Mutations in a nanobody designed against a DUF5640 domain-containing protein

The target is a DUF5640 domain-containing protein from Bacilli, possibly a single domain of it.

Target sequence: MSCFAFFTIFLLTACGASTQDNLQSQKWNVVATNGEAYTASFGQDTITFTFAGISMGFSYSIDGDVLTMERQDSDEGPISFNIEKNSDEYTFTAQTEDVKDQYGDLTLSEAK

Starting nanobody, numbered sequentially along the chain: EVQLVESGGGLVQAGGSLRLSCVASGITFKYNPIAWYRQPPGNERDWVATIFLGASFSADSVKGRFTVSRDNAKNTLYLQMNSLEPEDTATYYCWDFRNKIWGQGTLVTVSS

Modelled complex:
Amino acid sequence: MSCFAFFTIFLLTACGASTQDNLQSQKWNVVATNGEAYTASFGQDTITFTFAGISMGFSYSIDGDVLTMERQDSDEGPISFNIEKNSDEYTFTAQTEDVKDQYGDLTLSEAK
Amino acid sequence: EVQLVESGGGLVQAGGSLRLSCVASGITFKYNPIAWYRQPPGNERDWVATIFLGASFSADSVKGRFTVSRDNAKNTLYLQMNSLEPEDTATYYCWDFRNKIWGQGTLVTVSS
Repeated sequence: MSCFAFFTIFLLTACGASTQDNLQSQKWNVVATNGEAYTASFGQDTITFTFAGISMGFSYSIDGDVLTMERQDSDEGPISFNIEKNSDEYTFTAQTEDVKDQYGDLTLSEAK
Repeated sequence: EVQLVESGGGLVQAGGSLRLSCVASGITFKYNPIAWYRQPPGNERDWVATIFLGASFSADSVKGRFTVSRDNAKNTLYLQMNSLEPEDTATYYCWDFRNKIWGQGTLVTVSS
């Protein structure tokens, strides 16, 4: 059940869901500034990164233009990105140098 | 041209340990997804372990015994092999997923 958040979409009402809904609607090809490339799938509360049959899961949330994710089996702290939409792509810009060093800035494009 | 060179193989008794190295030349591969494979005598190459997003993933047959790590300053990938068994006897190869190249391999023989 959607709550009342986005009536800027004419007659629709949703709670902060337009970015997350779009990310959830399909798989994404990810290219990172650290040189890695993989695919991403956004579930209800989990992101799955997949590379060569290997899957790595993170819990996540989106608050405004900020995505925060955490590895579920690690003491690694939260991993945060600023989200920017550019036409058909998303750019996730690392909020800290530690995140940028480890994950890079990400460019997400539609997977076909 | 990118070349991968494995080293560190040899003869070791069961229960022993070895550390294999994979050194790249021609490019820096420090963020590439890299895997270790092995080819037992008379068999096909089997996946052993991969490093992805700083985490090590390994096949069930070696889980808990083999660990992949990377030293970016030396452009080197390592495979730490502990509690070796005769079934681990194989030629070990590294594989660079981005450049799609194999190394020449290093032979590991585990005697009982």

All structures and binding outcomes here are computed, and none has been measured.

1. Binder Asn32 (CDR1), which has no stable target contact, goes to Arg, and Phe97 (CDR3), which rests on target Phe51 and Ala52, goes to Tyr. With these mutations, the predicted association seems to improve, and the mutant replaces the starting design as the incumbent. Tyr97 keeps the same partners, while Arg32 grazes target Glu36. Charge attraction may help, but neither mutation can be credited alone.

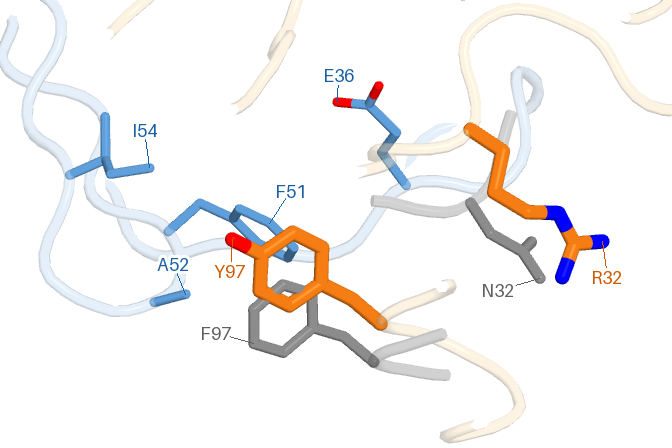
Phe97 to Tyr and Asn32 to Arg near target Glu36, Phe51 and Ala52, with old side chains gray, new ones orange and target residues blue. Here and below, any dashes link polar atoms that lie close in one sampled model; the text follows the consensus of the predictions, so the two can differ.

2. Binder Leu53 (CDR2) and Arg98 (CDR3) both go to Pro. The leucine lies against target Glu36, Tyr38, Phe49, Met56 and Tyr103, and the arginine brushes Gly35. The change hurts predicted binding severely, and the incumbent stays. The mutant cannot be placed reliably on the target. Proline restricts the backbone and lacks leucine's reach, so either loop could be responsible.

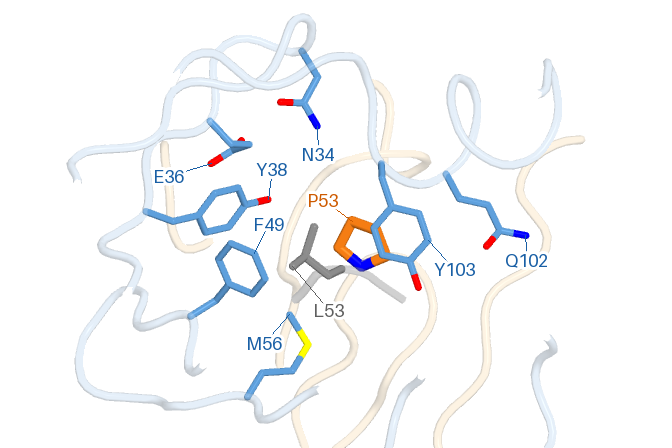
Leu53 to Pro, with target Glu36, Tyr38, Phe49, Met56 and Tyr103.

3. Binder Tyr97, in contact with target Phe51 and Ala52, goes to Arg. The mutation is expected to lower affinity and is dropped. Arg97 keeps Phe51 but loses Ala52, and the pose shifts, moving binder Thr50 from target Ile54 to Phe51. A flexible, charged chain probably covers this nonpolar spot less well than a ring.

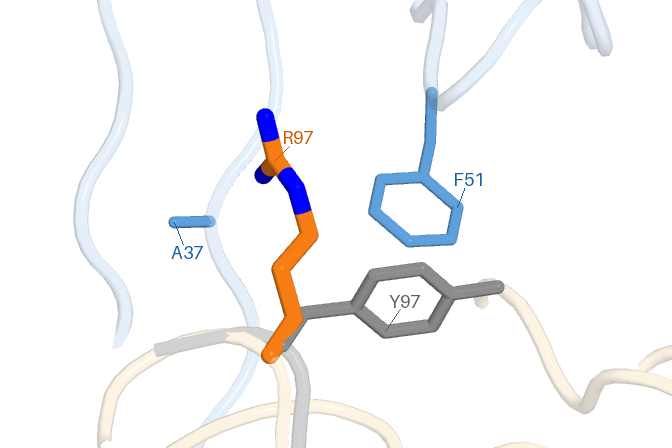
Tyr97 to Arg near target Ala37 and Phe51, with the old binder laid onto the new pose.

4. Binder Tyr31 (CDR1), now against target Asp101 and Gln102, goes to Ala, and Leu53, in the largely hydrophobic patch around target Tyr38 and Met56, goes to Asp. The modelled complex binds far less tightly than the incumbent, which is retained. No dependable binding mode emerges. Burying a carboxylate at position 53 is a plausible cost, though the lost ring at 31 may also matter.

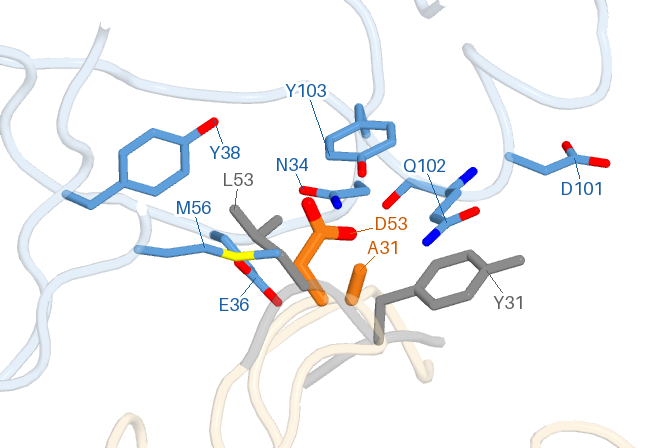
Leu53 to Asp and Tyr31 to Ala on the earlier design's pose, with target Tyr38, Met56, Asp101 and Gln102.

5. Binder Phe57 (CDR2), which covers target Ile54 and Met56, goes to Tyr. The prediction is poorer binding, so Phe57 stays. Tyrosine touches the same residues, and the contacts do not explain the loss. Its hydroxyl may be costly to strip of water beside these nonpolar side chains.

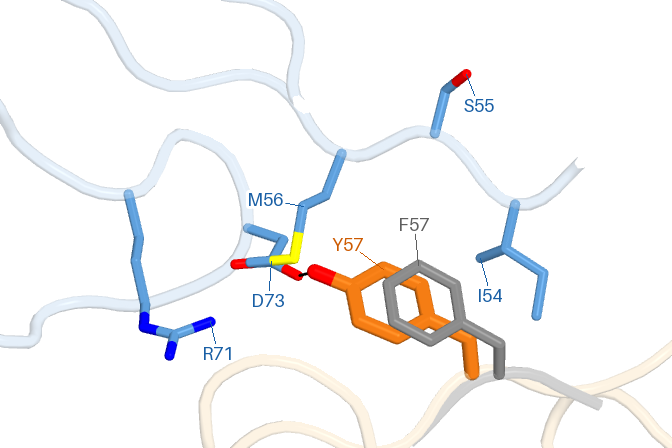
Phe57 to Tyr, with target Ile54, Ser55 and Met56.

6. Binder Tyr31, lying against Asp101 and Gln102 in a target helix, goes to Asn. Following this mutation, the complex is computed to be more stable, and Asn31 is carried forward. It touches target Asn34 and hydrogen-bonds to the backbone of Asp101, while binder Lys30 gains a salt bridge with Asp101. A small amide appears to suit this polar edge better than a bulky ring.

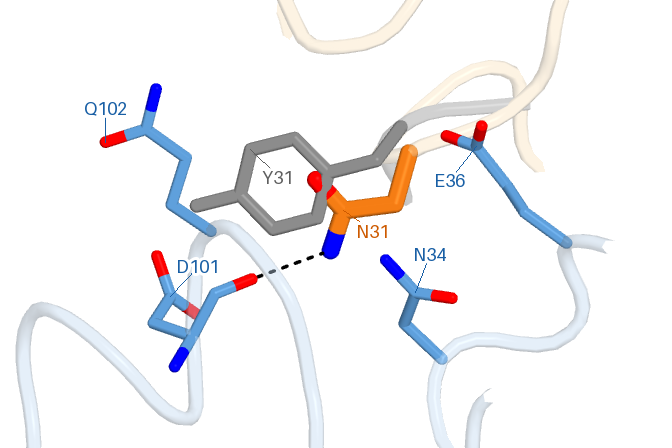
Tyr31 to Asn, with target Asn34, Glu36, Asp101 and Gln102.

7. Binder Thr50 (CDR2), against target Ile54, goes to Val, and Arg98, now hydrogen-bonded to the backbone of target Gly35, goes to Gln. The modelled association seems to deteriorate, and neither mutation is kept. Val50 only skims target Phe51 and Ile54, and the shorter Gln98 has no lasting contact. Either the looser packing or the lost hydrogen bond could account for the result.

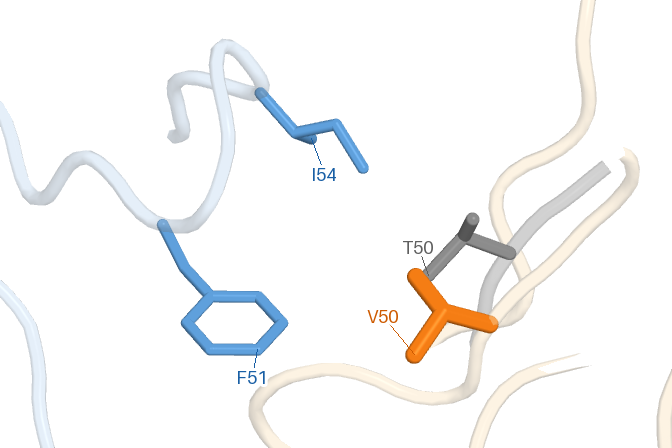
Thr50 to Val, with target Phe51 and Ile54.

8. Binder Phe52 (CDR2), which contacts target Glu36, Tyr38 and Phe51, goes to Trp. The change helps predicted binding, and this mutant becomes the incumbent. Trp52 gives up Glu36 but spans target Tyr38, Phe49, Thr50, Phe51, Ile54 and Met56. The larger indole probably buries more of the hydrophobic face formed by these strands.

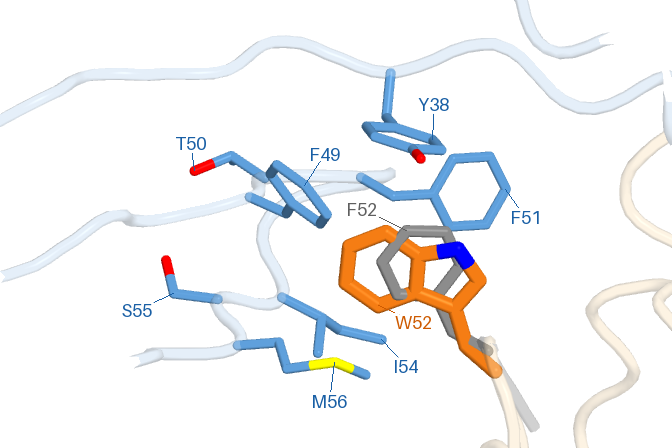
Phe52 to Trp, with target Tyr38, Phe49, Phe51, Ile54 and Met56.

9. Binder Phe57, still on target Ile54 and Met56, again goes to Tyr, now alongside Asn31 and Trp52. The mutation is expected to lower affinity sharply and is discarded. The ring keeps both partners, and binder Ala55 gains contact with target Arg71, so the contacts again offer no explanation. A poorly accommodated hydroxyl would fit both results.

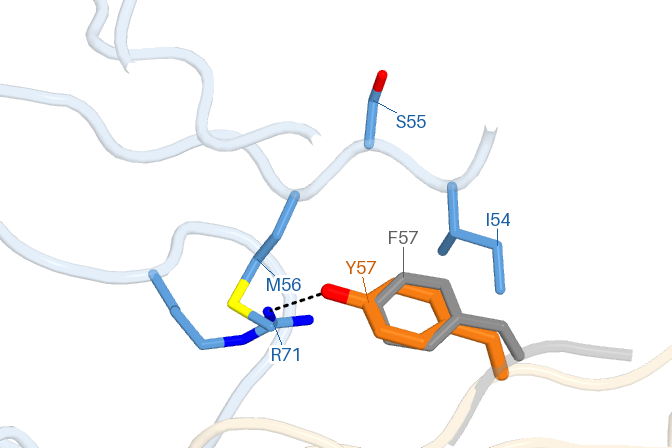
Phe57 to Tyr, with target Ile54, Met56 and Arg71.

10. Binder Lys100 (CDR3), which has no persistent target contact, goes to Glu. The mutant is predicted to bind about as tightly as the incumbent, which keeps its place. Glu100 also stays clear of the target, which probably explains why the charge reversal matters little.

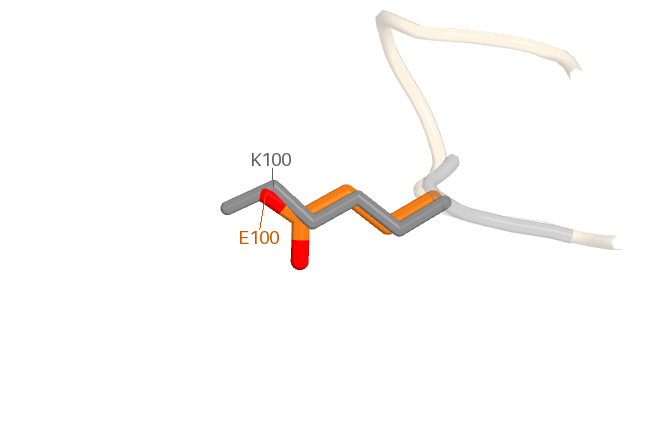
Lys100 to Glu, with no target residue close enough to be drawn.

11. Binder Ser58 (CDR2), without a regular partner on the target, goes to Tyr. Predicted binding is essentially unaffected, and Ser58 is retained. Although it adjoins Phe57, the new ring finds no steady contact and presumably buries little target surface.

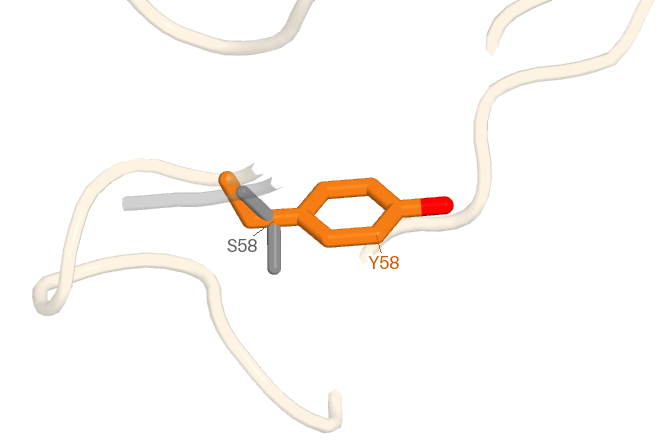
Ser58 to Tyr, with no target residue near enough to be shown.

12. Binder Phe57 goes to Gln, replacing the ring over target Ile54 and Met56 with an amide. The modelled complex is less stable, and the incumbent stands. Gln57 keeps Ile54 and hydrogen-bonds to the backbone of target Gly53, but loses Met56. The pose shifts: binder Lys30 and Asn31 release target Asp101, and Asn31 bonds to target Arg71 and Gln102 instead. The new hydrogen bonds apparently do not repay the lost contacts.

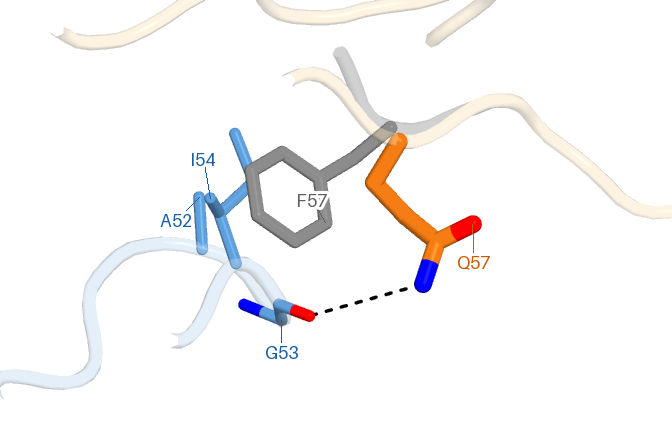
Phe57 to Gln near target Gly53 and Ile54, with the old binder laid onto the new pose.

13. Binder Phe57, over the same target Ile54 and Met56, goes to Glu. The predicted association seems to deteriorate greatly, and the mutation is rejected. Glu57 touches only Ile54. Binder Leu53 loses target Tyr38 and a backbone hydrogen bond to Gln102, and binder Asn31 loses its bond to target Asp101. Like the tyrosine and glutamine mutants, this suggests that the site disfavors polar groups.

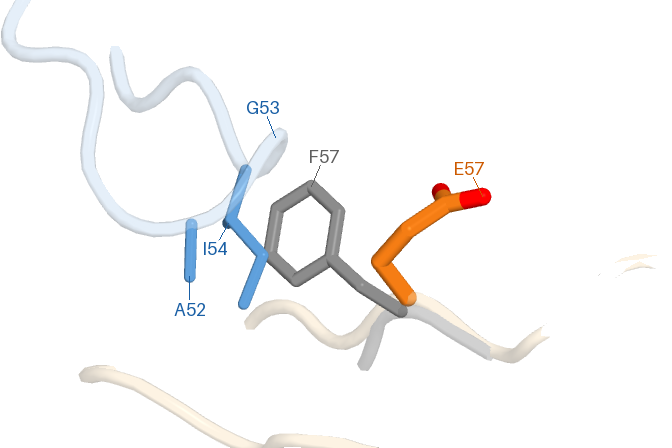
Phe57 to Glu near target Ala52, Gly53 and Ile54, with the old binder laid onto the new pose.

14. Binder Leu53 goes to Asp, this time alone. The leucine sits against target Tyr38, Met56 and Tyr103, with its backbone hydrogen-bonded to Gln102. The change badly hurts computed binding, so Leu53 stays. The nanobody adopts a different pose, in which Asp53 hydrogen-bonds to target Asn29. The hydrophobic patch probably cannot accept a short, charged side chain, which may also explain mutant 4.

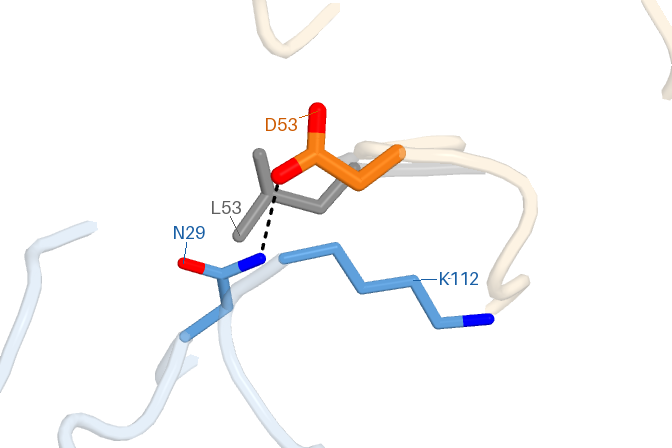
Leu53 to Asp near target Asn29 and Lys112, with the old binder laid onto the new pose.

15. In CDR1, binder Phe29, which has no stable target contact, goes to Leu, and Pro33, against target Glu36 and Phe51, goes to Ser. The pair is expected to raise affinity, and both enter the incumbent. Ser33 keeps Phe51 and hydrogen-bonds to Glu36 through backbone and side chain, using donor groups that proline lacks. Binder Arg98 gains a bond to the backbone of target Asn34. Leu29 stays off the target, making Ser33 the likelier cause, though neither mutation is tested alone.

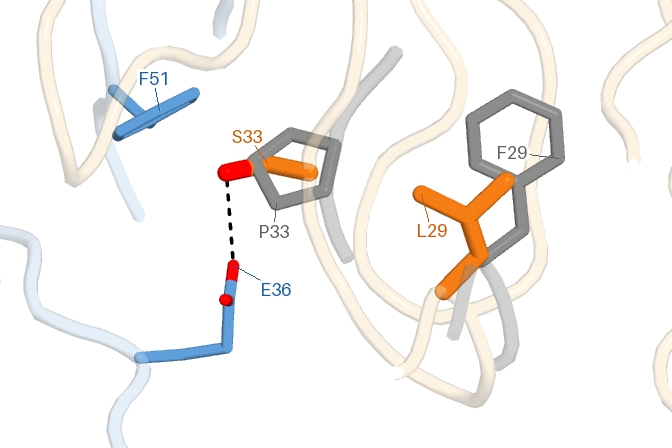
Pro33 to Ser and Phe29 to Leu, with target Glu36 and Phe51.

16. Binder Gly54 (CDR2), in slight contact with target Arg71 and Gln102, goes to Glu, and Tyr97, on target Phe51 and Ala52, goes to Leu. The modelled complex binds much less tightly than the incumbent, and both mutations are dropped. Glu54 meets Gln102, while Leu97 keeps only Phe51. Binder Arg98 loses its bond to target Asn34 and a salt bridge with Glu36. Removing the ring may unsettle CDR3, but replacing the flexible glycine could also contribute.

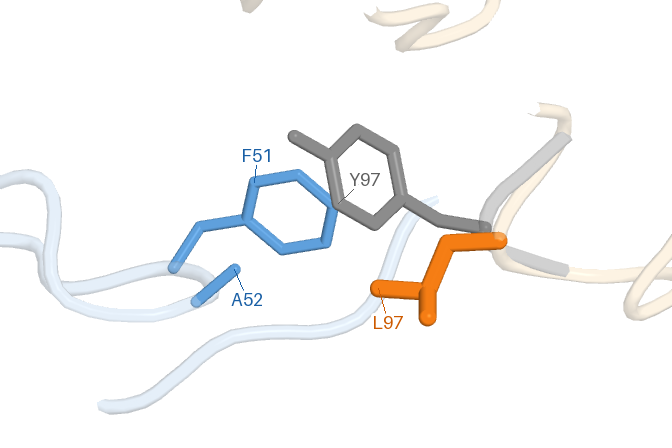
Tyr97 to Leu, with target Phe51 and Ala52.

17. Binder Tyr97, against target Phe51 and Ala52, goes to Glu. The computed result is poorer binding, and Tyr97 remains. Glu97 loses Ala52, and binder Arg98 again loses target Asn34, although binder Trp52 adds target Ser55. Arg, Leu and Glu all miss Ala52, suggesting that an aromatic ring fits this position best.

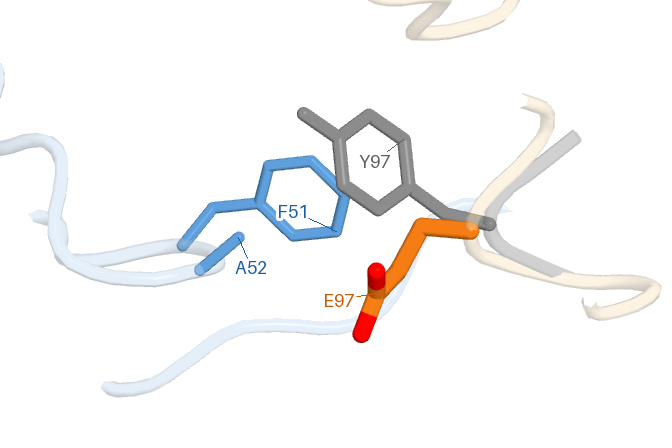
Tyr97 to Glu, with target Phe51 and Ala52.

18. Binder Asn31, hydrogen-bonded to the backbone of target Asp101, goes to Asp, and Gly54, at the fringe of target Arg71 and Gln102, goes to Thr. The complex is predicted to be less stable, and the incumbent is kept. Thr54 hydrogen-bonds to target Glu76 and Tyr103, but Asp31 only touches target Asn34. Aspartate lacks the amide donor and may be repelled by Asp101, although a backbone cost at position 54 cannot be excluded.

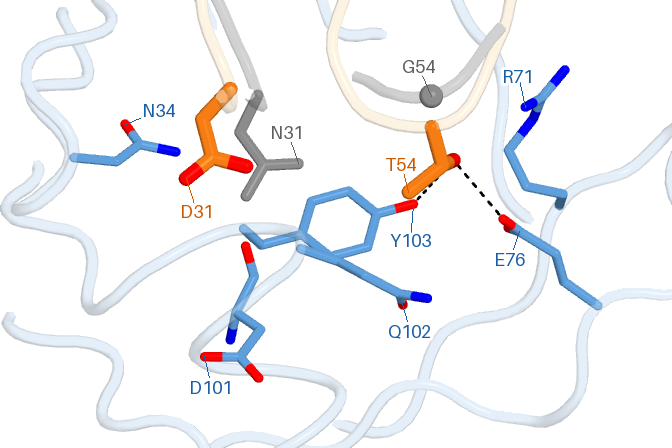
Gly54 to Thr and Asn31 to Asp, with target Asn34, Glu76, Asp101 and Tyr103.

The best design overall is mutant 15, which carries Leu29, Asn31, Arg32, Ser33, Trp52 and Tyr97. It is predicted to bind far better than the starting nanobody, and its interface is modelled with confidence.

Final sequence: EVQLVESGGGLVQAGGSLRLSCVASGITLKNRSIAWYRQPPGNERDWVATIWLGASFSADSVKGRFTVSRDNAKNTLYLQMNSLEPEDTATYYCWDYRNKIWGQGTLVTVSS

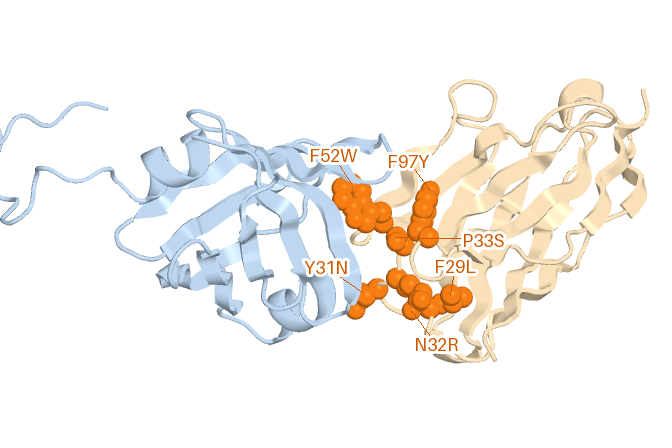
The whole final complex, with the target pale blue, the binder pale orange and side chains that differ from the start as orange spheres.

The predictions favor a hydrophobic CDR2 against the target's strand face of Tyr38, Phe49, Phe51, Ile54 and Met56. In the binder, this means a large aromatic at 52, where Trp outperforms Phe, with Leu at 53 and Phe at 57. Binder Thr50 and framework Trp47 also cover target Ile54, while an aromatic at binder position 97 covers target Phe51 and Ala52.

Around this core, the predictions favor hydrogen-bond donors and positive charges. Binder Lys30 and Asn31 engage target Asp101, binder Ser33 engages target Glu36, and binder Arg98 reaches both Glu36 and the backbone of target Asn34 and Gly35. The mutations tried at binder positions 58 and 100 make little difference.

The predictions argue against charge at binder positions 53 and 97, and against polar groups at 57, even a single added hydroxyl. Prolines at 53 and 98 and replacements for Gly54 also warrant caution, although these are tested only in double mutants.